# Mutating a minibinder against ribosomal RNA large subunit methyltransferase E

The target is ribosomal RNA large subunit methyltransferase E from Nitrososphaerota.

Target sequence: MKLADARRDPYRKLAKENSYRSRAVYKLSQLNKSHHILKQGMKIVDIGAAPGGWLQFASKIAGNEGKVIGIDVKEIEPILNVIIIHGNVEDEQTVTLLSKYLDGKADIVLSDLAPNVSGLWEMDHLKQIDLTMKAVEITKKILKVNGNAVYKVFQGETTPEFITYVKSIFSTVQITKPDASRKQSSEIYLLCKHFNPSIV

Starting binder sequence: NTITIRAAPGVDLDDHAGEVDLGGHIVNLPSVTVEEEDDETKLKVKEEEQDDPNVTVDAESEDDVVTITITIDD

Here is the predicted structure of the unmutated complex.
Amino acid sequence: MKLADARRDPYRKLAKENSYRSRAVYKLSQLNKSHHILKQGMKIVDIGAAPGGWLQFASKIAGNEGKVIGIDVKEIEPILNVIIIHGNVEDEQTVTLLSKYLDGKADIVLSDLAPNVSGLWEMDHLKQIDLTMKAVEITKKILKVNGNAVYKVFQGETTPEFITYVKSIFSTVQITKPDASRKQSSEIYLLCKHFNPSIV
Amino acid sequence: NTITIRAAPGVDLDDHAGEVDLGGHIVNLPSVTVEEEDDETKLKVKEEEQDDPNVTVDAESEDDVVTITITIDD
């Protein structure tokens, strides 16, 4: 039998992917170094995952016993040990498929959503909060009790109301800004711990 | 409405085969098996029949990446 010798191993193509696709990965890497939010064996969902830098990092931490699922309306190139859903998170059908492939509840939900930046700070803030609110509503459906979440937020007029809402469903919410975030940007990250499902 | 699922090597999609209710449409998700053919080991996707005439599921494997495309014709 010469099967193993004559066959090209397609895993070599994916395993050769050794560089991160986006500098955004360093934001997650720094958050994890500081707060240990990702662990081996976790079920991890990344909402708005394109181009996949956070998925690349998360899959390495979660390992073979974990499960990593990314969702975006944009295409994401395949990543070893990652399930990618190309669909709109506003569609209930997409969220139902997410739940099917998740097969249980997530340990952590990640959201690094950003709109197409217009340069009009007030508009960009409002669009970003709207996107992130959608990620929170999905979180409520898929996150395990006492699970954690990380949300990007552009600071602005409606940020306090958003934080108040998130505090109603998580026991603790910590505001953080990783060193990899540009100092001039309004972006912050909310580290939300110990999900308590909404009664409503 | 079209939703695509892509799974790279290392993911066991066989555990996720079977029915799912997508907004009132029963969709039969495919399974994946390992086959040996002509001195090669390949991933084969077992297509499932769809009872709902508004549901189409295309599934294929290329370079051990499985792509499942679900179309629901509303």

Every structure and binding verdict here comes from a computed prediction, not a measurement.

## Asp63Asn

The binder's Asp63, in a loop, forms a salt bridge with the target's Lys13. Against the starting design, our first parent sequence, Asp63Asn is predicted to be affinity-neutral, so the parent stays. The uncharged Asn63 finds no lasting partner, while the binder's Pro9 picks up the target's Pro10. The salt bridge seems to contribute little.

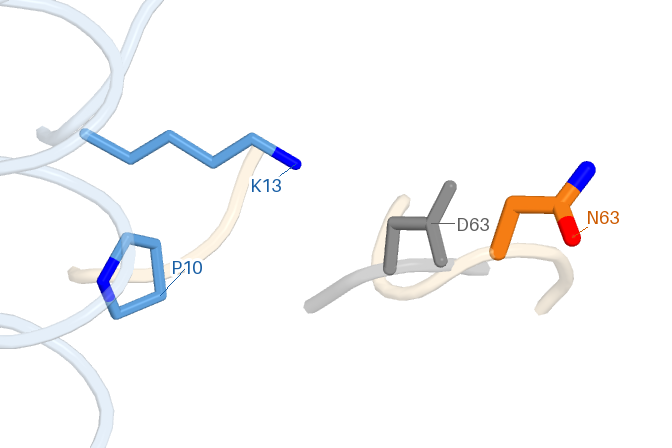
Asp63Asn near the target's Pro10 and Lys13, with the old side chain gray, the new one orange and target residues blue. The close-ups each come from a single predicted structure, whose polar contacts are dashed; the text goes by what most predictions agree on, which may be fewer bonds.

## Leu29Asp

Leu29, in another binder loop, rests against the target's Leu97, Lys100 and Tyr101. After Leu29Asp, the predicted affinity is far lower, and the mutation is discarded. The mutant cannot be placed reliably on the target, so its contacts are unknown. Most likely, this largely nonpolar patch of helix cannot compensate a carboxylate for the water it loses.

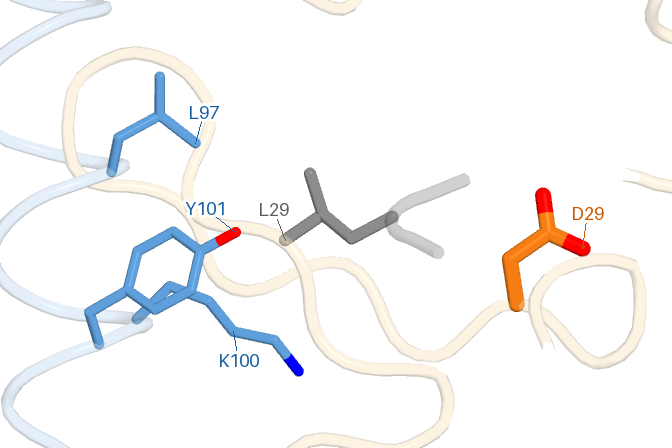
Leu29Asp, laid onto the parent's pose, with the target's Leu97, Lys100 and Tyr101.

## Gly10Pro

Gly10, in the loop after the binder's first strand, only grazes the target's Tyr11 and Asn81. Gly10Pro looks like an improvement in predicted binding and becomes the parent sequence. The proline lies against Asn81, and the binder's Ala8 gains a backbone hydrogen bond to that same residue, although Pro9 and Val11 lose the target's Leu14 and Val82, respectively. Proline restricts the backbone, which may hold this loop in a shape suited to strand pairing.

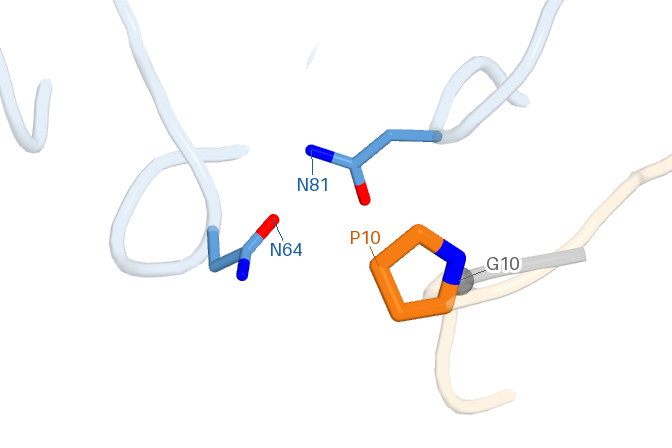
Gly10Pro beside the target's Asn64 and Asn81.

## Asp21Gln

Asp21, on the binder's second strand, just brushes the target's Thr96. Asp21Gln is predicted to be neutral for binding and is not kept. Gln21 is equally marginal, so its charge probably matters little here.

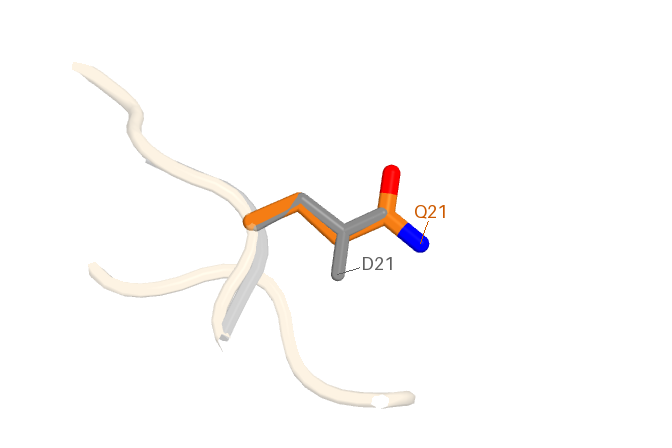
Asp21Gln, with the old binder laid onto the new pose and no target residue close enough to draw.

## Leu22Tyr

Next along that strand, Leu22 nestles against the target's Gln93, Thr96 and Leu97. The predicted affinity with Leu22Tyr trails that of the parent sequence, which stays. Tyr22 keeps Gln93 and Leu97 but loses Thr96. The binder's Ile3 trades Gln93 for the target's Ile85 and Gly87, and Val11 loses the target's Asn81. The larger ring appears to disturb the surrounding fit.

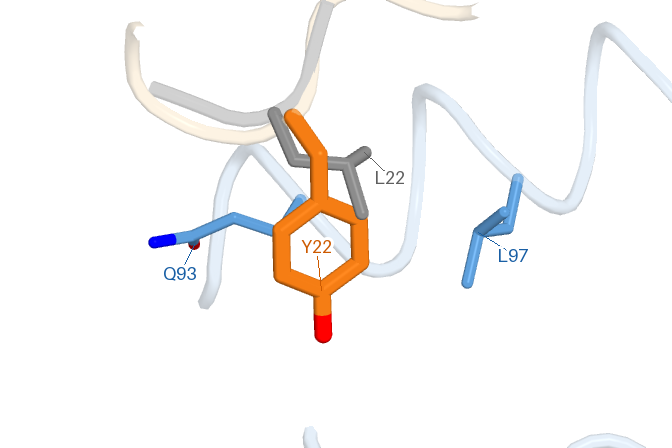
Leu22Tyr by the target's Gln93 and Leu97, with the old binder laid onto the new pose.

## Ile5Tyr

From the binder's first strand, Ile5 presses on the target's Leu97 and Tyr101. Ile5Tyr is predicted to be a strongly affinity-reducing change and is dropped. No trustworthy bound arrangement emerges. A plausible reading is that the space between the binder's strand and the target's helix fits a compact aliphatic group but not a long ring with a polar tip.

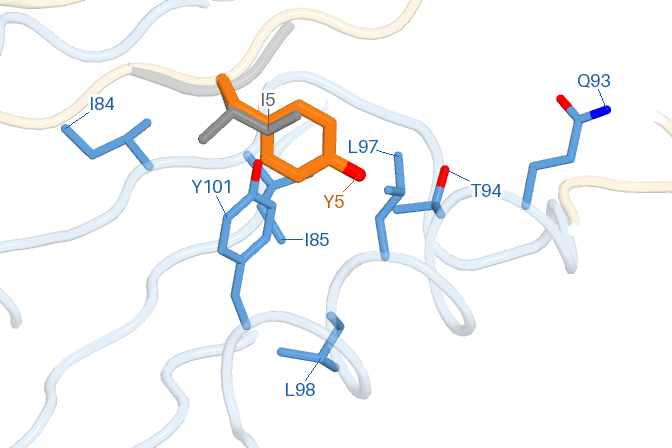
Ile5Tyr among target residues including Ile84, Ile85, Leu97 and Tyr101.

## Asn1Met, His16Phe and Asp64Asn

The binder's Asn1 hydrogen-bonds to the target's Gln93. Its loop residue His16 hydrogen-bonds to the target's Lys67 and the backbone of Lys100 and Tyr101, and leans on Tyr101 and Asp103. Its Asp64 has no stable contact in this parent. After all three mutations, the predicted affinity is higher, and this mutant becomes the parent sequence.

Met1 lies along the target's Asp91 and Gln93, Phe16 meets Ile83 and Tyr101, and Asn64 remains free. The binder's Val11 regains the target's Val82, while Leu29 loses Tyr101. Nonpolar packing may be worth more here than the hydrogen bonds it replaces, but no single mutation can be credited.

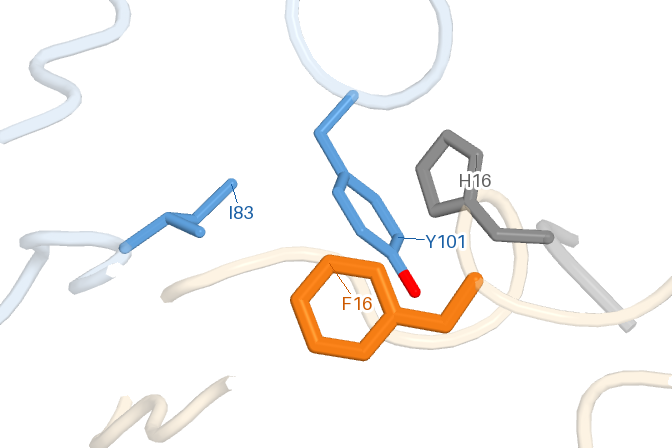
His16Phe with the target's Ile83 and Tyr101, the old binder laid onto the new pose.

## Phe16Tyr, Asn64Ile and Ile72His

The binder's Phe16 sits on the target's Ile83 and Tyr101, its Asn64 has no regular partner, and its Ile72, on the last strand, skims the target's Gln93. This triple mutant looks like a step backward in predicted binding and is set aside.

Tyr16 leaves Ile83, keeps Tyr101, touches the target's Asp103 and hydrogen-bonds to Lys67. Ile64 grazes the target's Leu80, His72 packs and hydrogen-bonds with Gln93, and the binder's Val20 loses the target's Lys100. New hydrogen bonds evidently do not guarantee a gain, though this mutant alone cannot assign the blame.

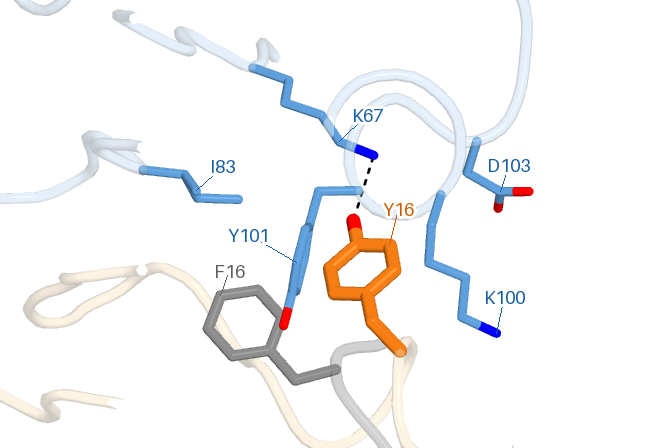
Phe16Tyr with the target's Lys67, Ile83, Lys100, Tyr101 and Asp103.

## Thr33Asp

Thr33, on the binder's fourth strand, has no persistent target contact. Thr33Asp is predicted to be neutral for binding, and the parent is unchanged. Asp33 also stays uninvolved, which probably explains why an aspartate is tolerated here but not at position 29.

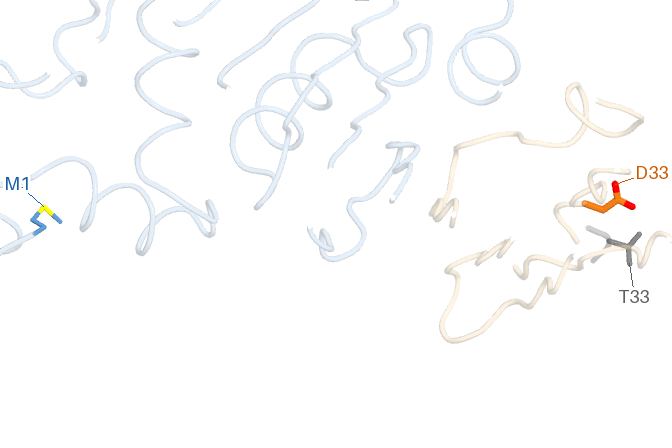
Thr33Asp near the target's Met1.

## Phe16Tyr

Here the binder's Phe16, resting on the target's Ile83 and Tyr101, is changed alone. The predicted affinity with Phe16Tyr roughly equals that of the parent sequence, so phenylalanine stays. Tyr16 gives up Ile83, hydrogen-bonds to the target's Lys67 and contacts Lys100, Tyr101 and Asp103, while the binder's Val20 loses Lys100. The exchange seems even, so the previous triple mutant's loss probably involves Asn64Ile, Ile72His or the combination.

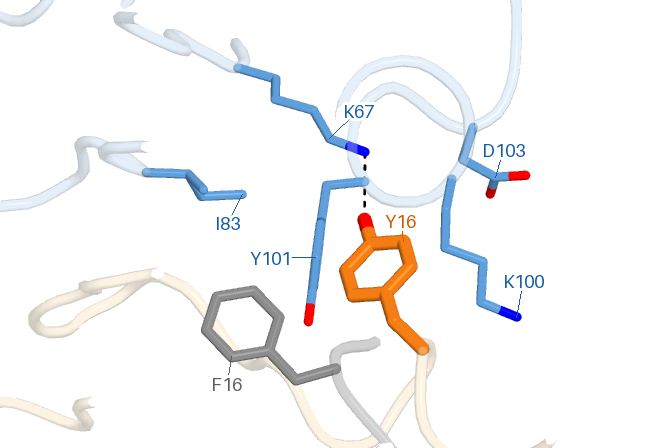
Phe16Tyr alone, with the target's Lys67, Ile83, Lys100, Tyr101 and Asp103.

## Lys42Phe

Lys42, on the binder's fifth strand, does not engage the target. Lys42Phe is predicted to be an affinity-neutral change and is not adopted. The ring finds nothing on the target to cover. The binder's Val20 again loses the target's Lys100, suggesting that this contact is dispensable.

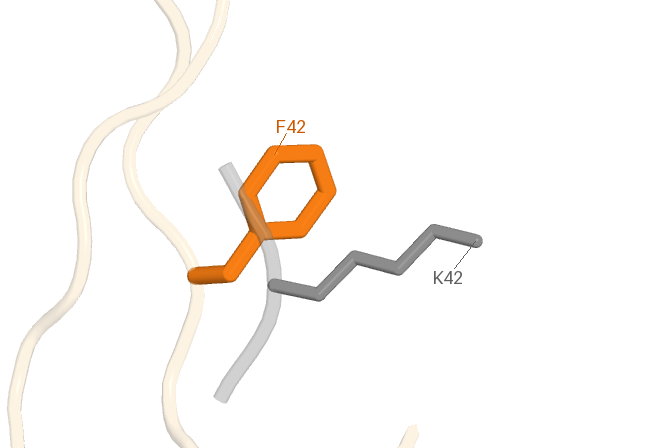
Lys42Phe, with the old binder laid onto the new pose and no target residue within drawing range.

## Asp14Tyr, Ala17Glu and Leu22Tyr

In the binder, loop residue Asp14 has no firm contact, Ala17 grazes the target's Lys100, and Leu22 sits against the target's Gln93, Thr96 and Leu97. After these mutations, the predicted affinity is much lower, and the parent stays.

Tyr14 brushes the target's Met1, Glu17 makes a backbone hydrogen bond with Lys100, and Tyr22 again loses Thr96. The binder's Asp15 gains the target's Tyr101, while the binder's Met1 loses Asp91. Leu22Tyr is a suspect, having hurt an earlier parent alone, but the other two may deepen the drop.

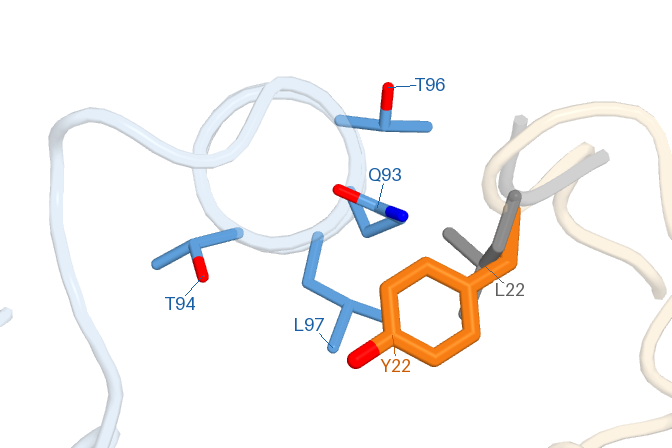
Leu22Tyr against the target's Gln93, Thr94, Thr96 and Leu97.

## Leu13Met, Leu29Ala and Asn64Lys

Of these three binder loop residues, only Leu29 holds a consistent contact in this parent, with the target's Lys100. The mutant looks like a step backward in predicted binding and is discarded. Met13 has no stable partner, Ala29 hardly reaches Lys100, and Lys64 meets the target's Pro10. Lost nonpolar bulk at position 29 would fit the Leu29Asp result, although the effects are not separated here.

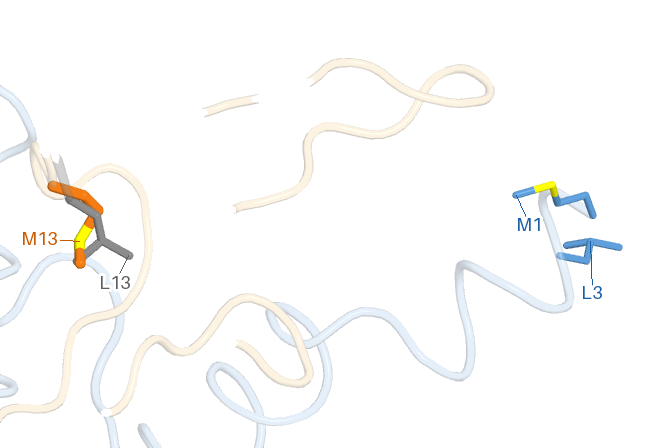
Leu13Met near the target's Met1 and Leu3.

## Pro9Lys

The binder's Pro9 forms a backbone hydrogen bond with the target's Asn81. Pro9Lys is predicted to be neutral for binding, so proline stays. Lys9 preserves that bond, and the binder's Val20 loses the target's Lys100. Either residue can offer a backbone carbonyl, which may explain the tolerance.

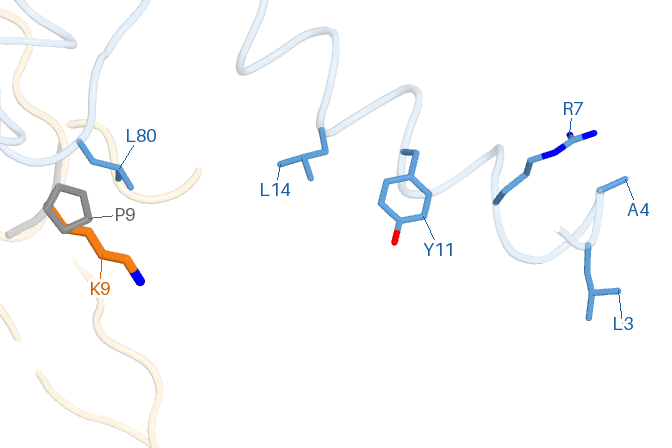
Pro9Lys near target residues including Arg7, Tyr11, Leu14 and Leu80.

## Arg6Lys

Arg6, on the binder's first strand, pairs its backbone with the target's Ile84 and forms a salt bridge with Glu75. The predicted affinity with Arg6Lys about equals that of the parent sequence, which is retained. Lys6 keeps both interactions, so either positive side chain appears to serve.

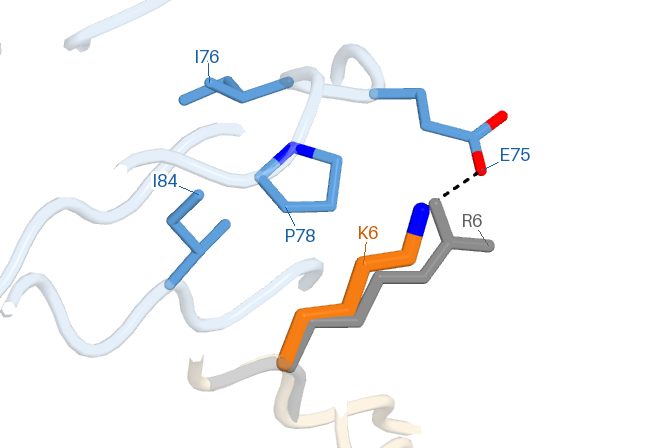
Arg6Lys with the target's Glu75, Ile76, Pro78 and Ile84.

## Phe16Tyr, Glu36Asp and Val65Met

The binder's Phe16 contacts the target's Ile83 and Tyr101, Glu36 on its fourth strand has no partner, and Val65 on its last strand rests on the target's Pro78. Together, the mutations are predicted to reduce affinity, and none is kept.

Tyr16 makes the same contacts as it does alone, and the binder's Val20 again loses the target's Lys100. Asp36 stays free, and Met65 still touches Pro78. Since Phe16Tyr alone is about neutral, suspicion falls on the other two or the combination, but the contacts reveal no cause.

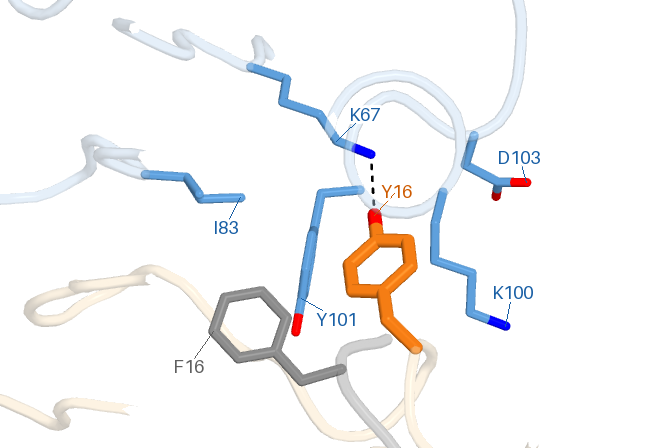
Phe16Tyr in this triple mutant, with the target's Lys67, Ile83, Lys100, Tyr101 and Asp103.

## Leu43Tyr

Leu43, on the binder's fifth strand, makes no lasting contact with the target. After Leu43Tyr, the predicted affinity is higher, and the mutant becomes the parent sequence. Tyr43 has no stable target contact either, and the binder's Val20 loses the target's Lys100. The contacts do not explain the gain; an effect on the binder's own fold is one possibility.

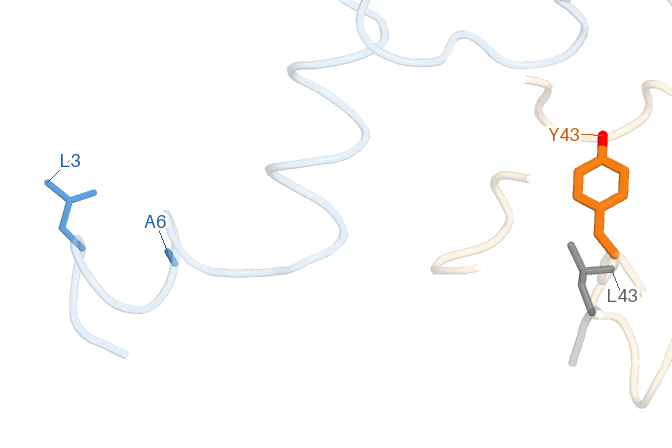
Leu43Tyr near the target's Leu3 and Ala6.

## What this target wants from a binder

The best design carries Asn1Met, Gly10Pro, His16Phe, Leu43Tyr and Asp64Asn. It is predicted to bind far better than the starting design, with a confidently modelled interface.

Final binder sequence: MTITIRAAPPVDLDDFAGEVDLGGHIVNLPSVTVEEEDDETKYKVKEEEQDDPNVTVDAESEDNVVTITITIDD

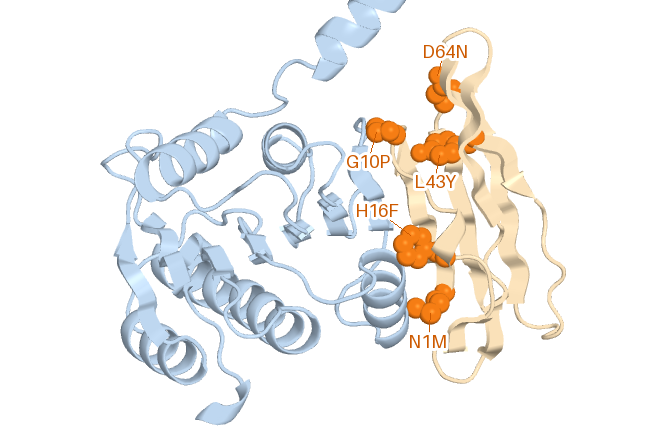
The whole final complex, with the target pale blue, the binder pale orange and side chains that differ from the start as orange spheres.

The predictions favor a binder that pairs backbone to backbone with the target's strand: Thr4 with the target's His86, Arg6 with Ile84, and Ala8 and Pro9 with Asn81. Proline at binder position 10 appears to support this pairing, while lysine is tolerated at 6 or 9.

They also favor aliphatic side chains over the target's helix. The binder's Ile3, Leu22, Leu29 and Ile70 gather around the target's Leu97, while Ile5 and Leu13 meet Tyr101. Nearby, the binder's Val11 covers the target's Asn81 through Ile83, and Val65 rests on Pro78. Binder position 16 takes phenylalanine or tyrosine about equally well. Methionine at 1 is supported only as part of a group, and tyrosine at 43 is favored for unclear reasons.

The changes the predictions most clearly disfavor are tyrosine at binder position 5 or 22 and aspartate at 29. Charge changes at 21, 33, 42 and 63 make little predicted difference, so the priority is to preserve the strand pairing and the close nonpolar fit beside it.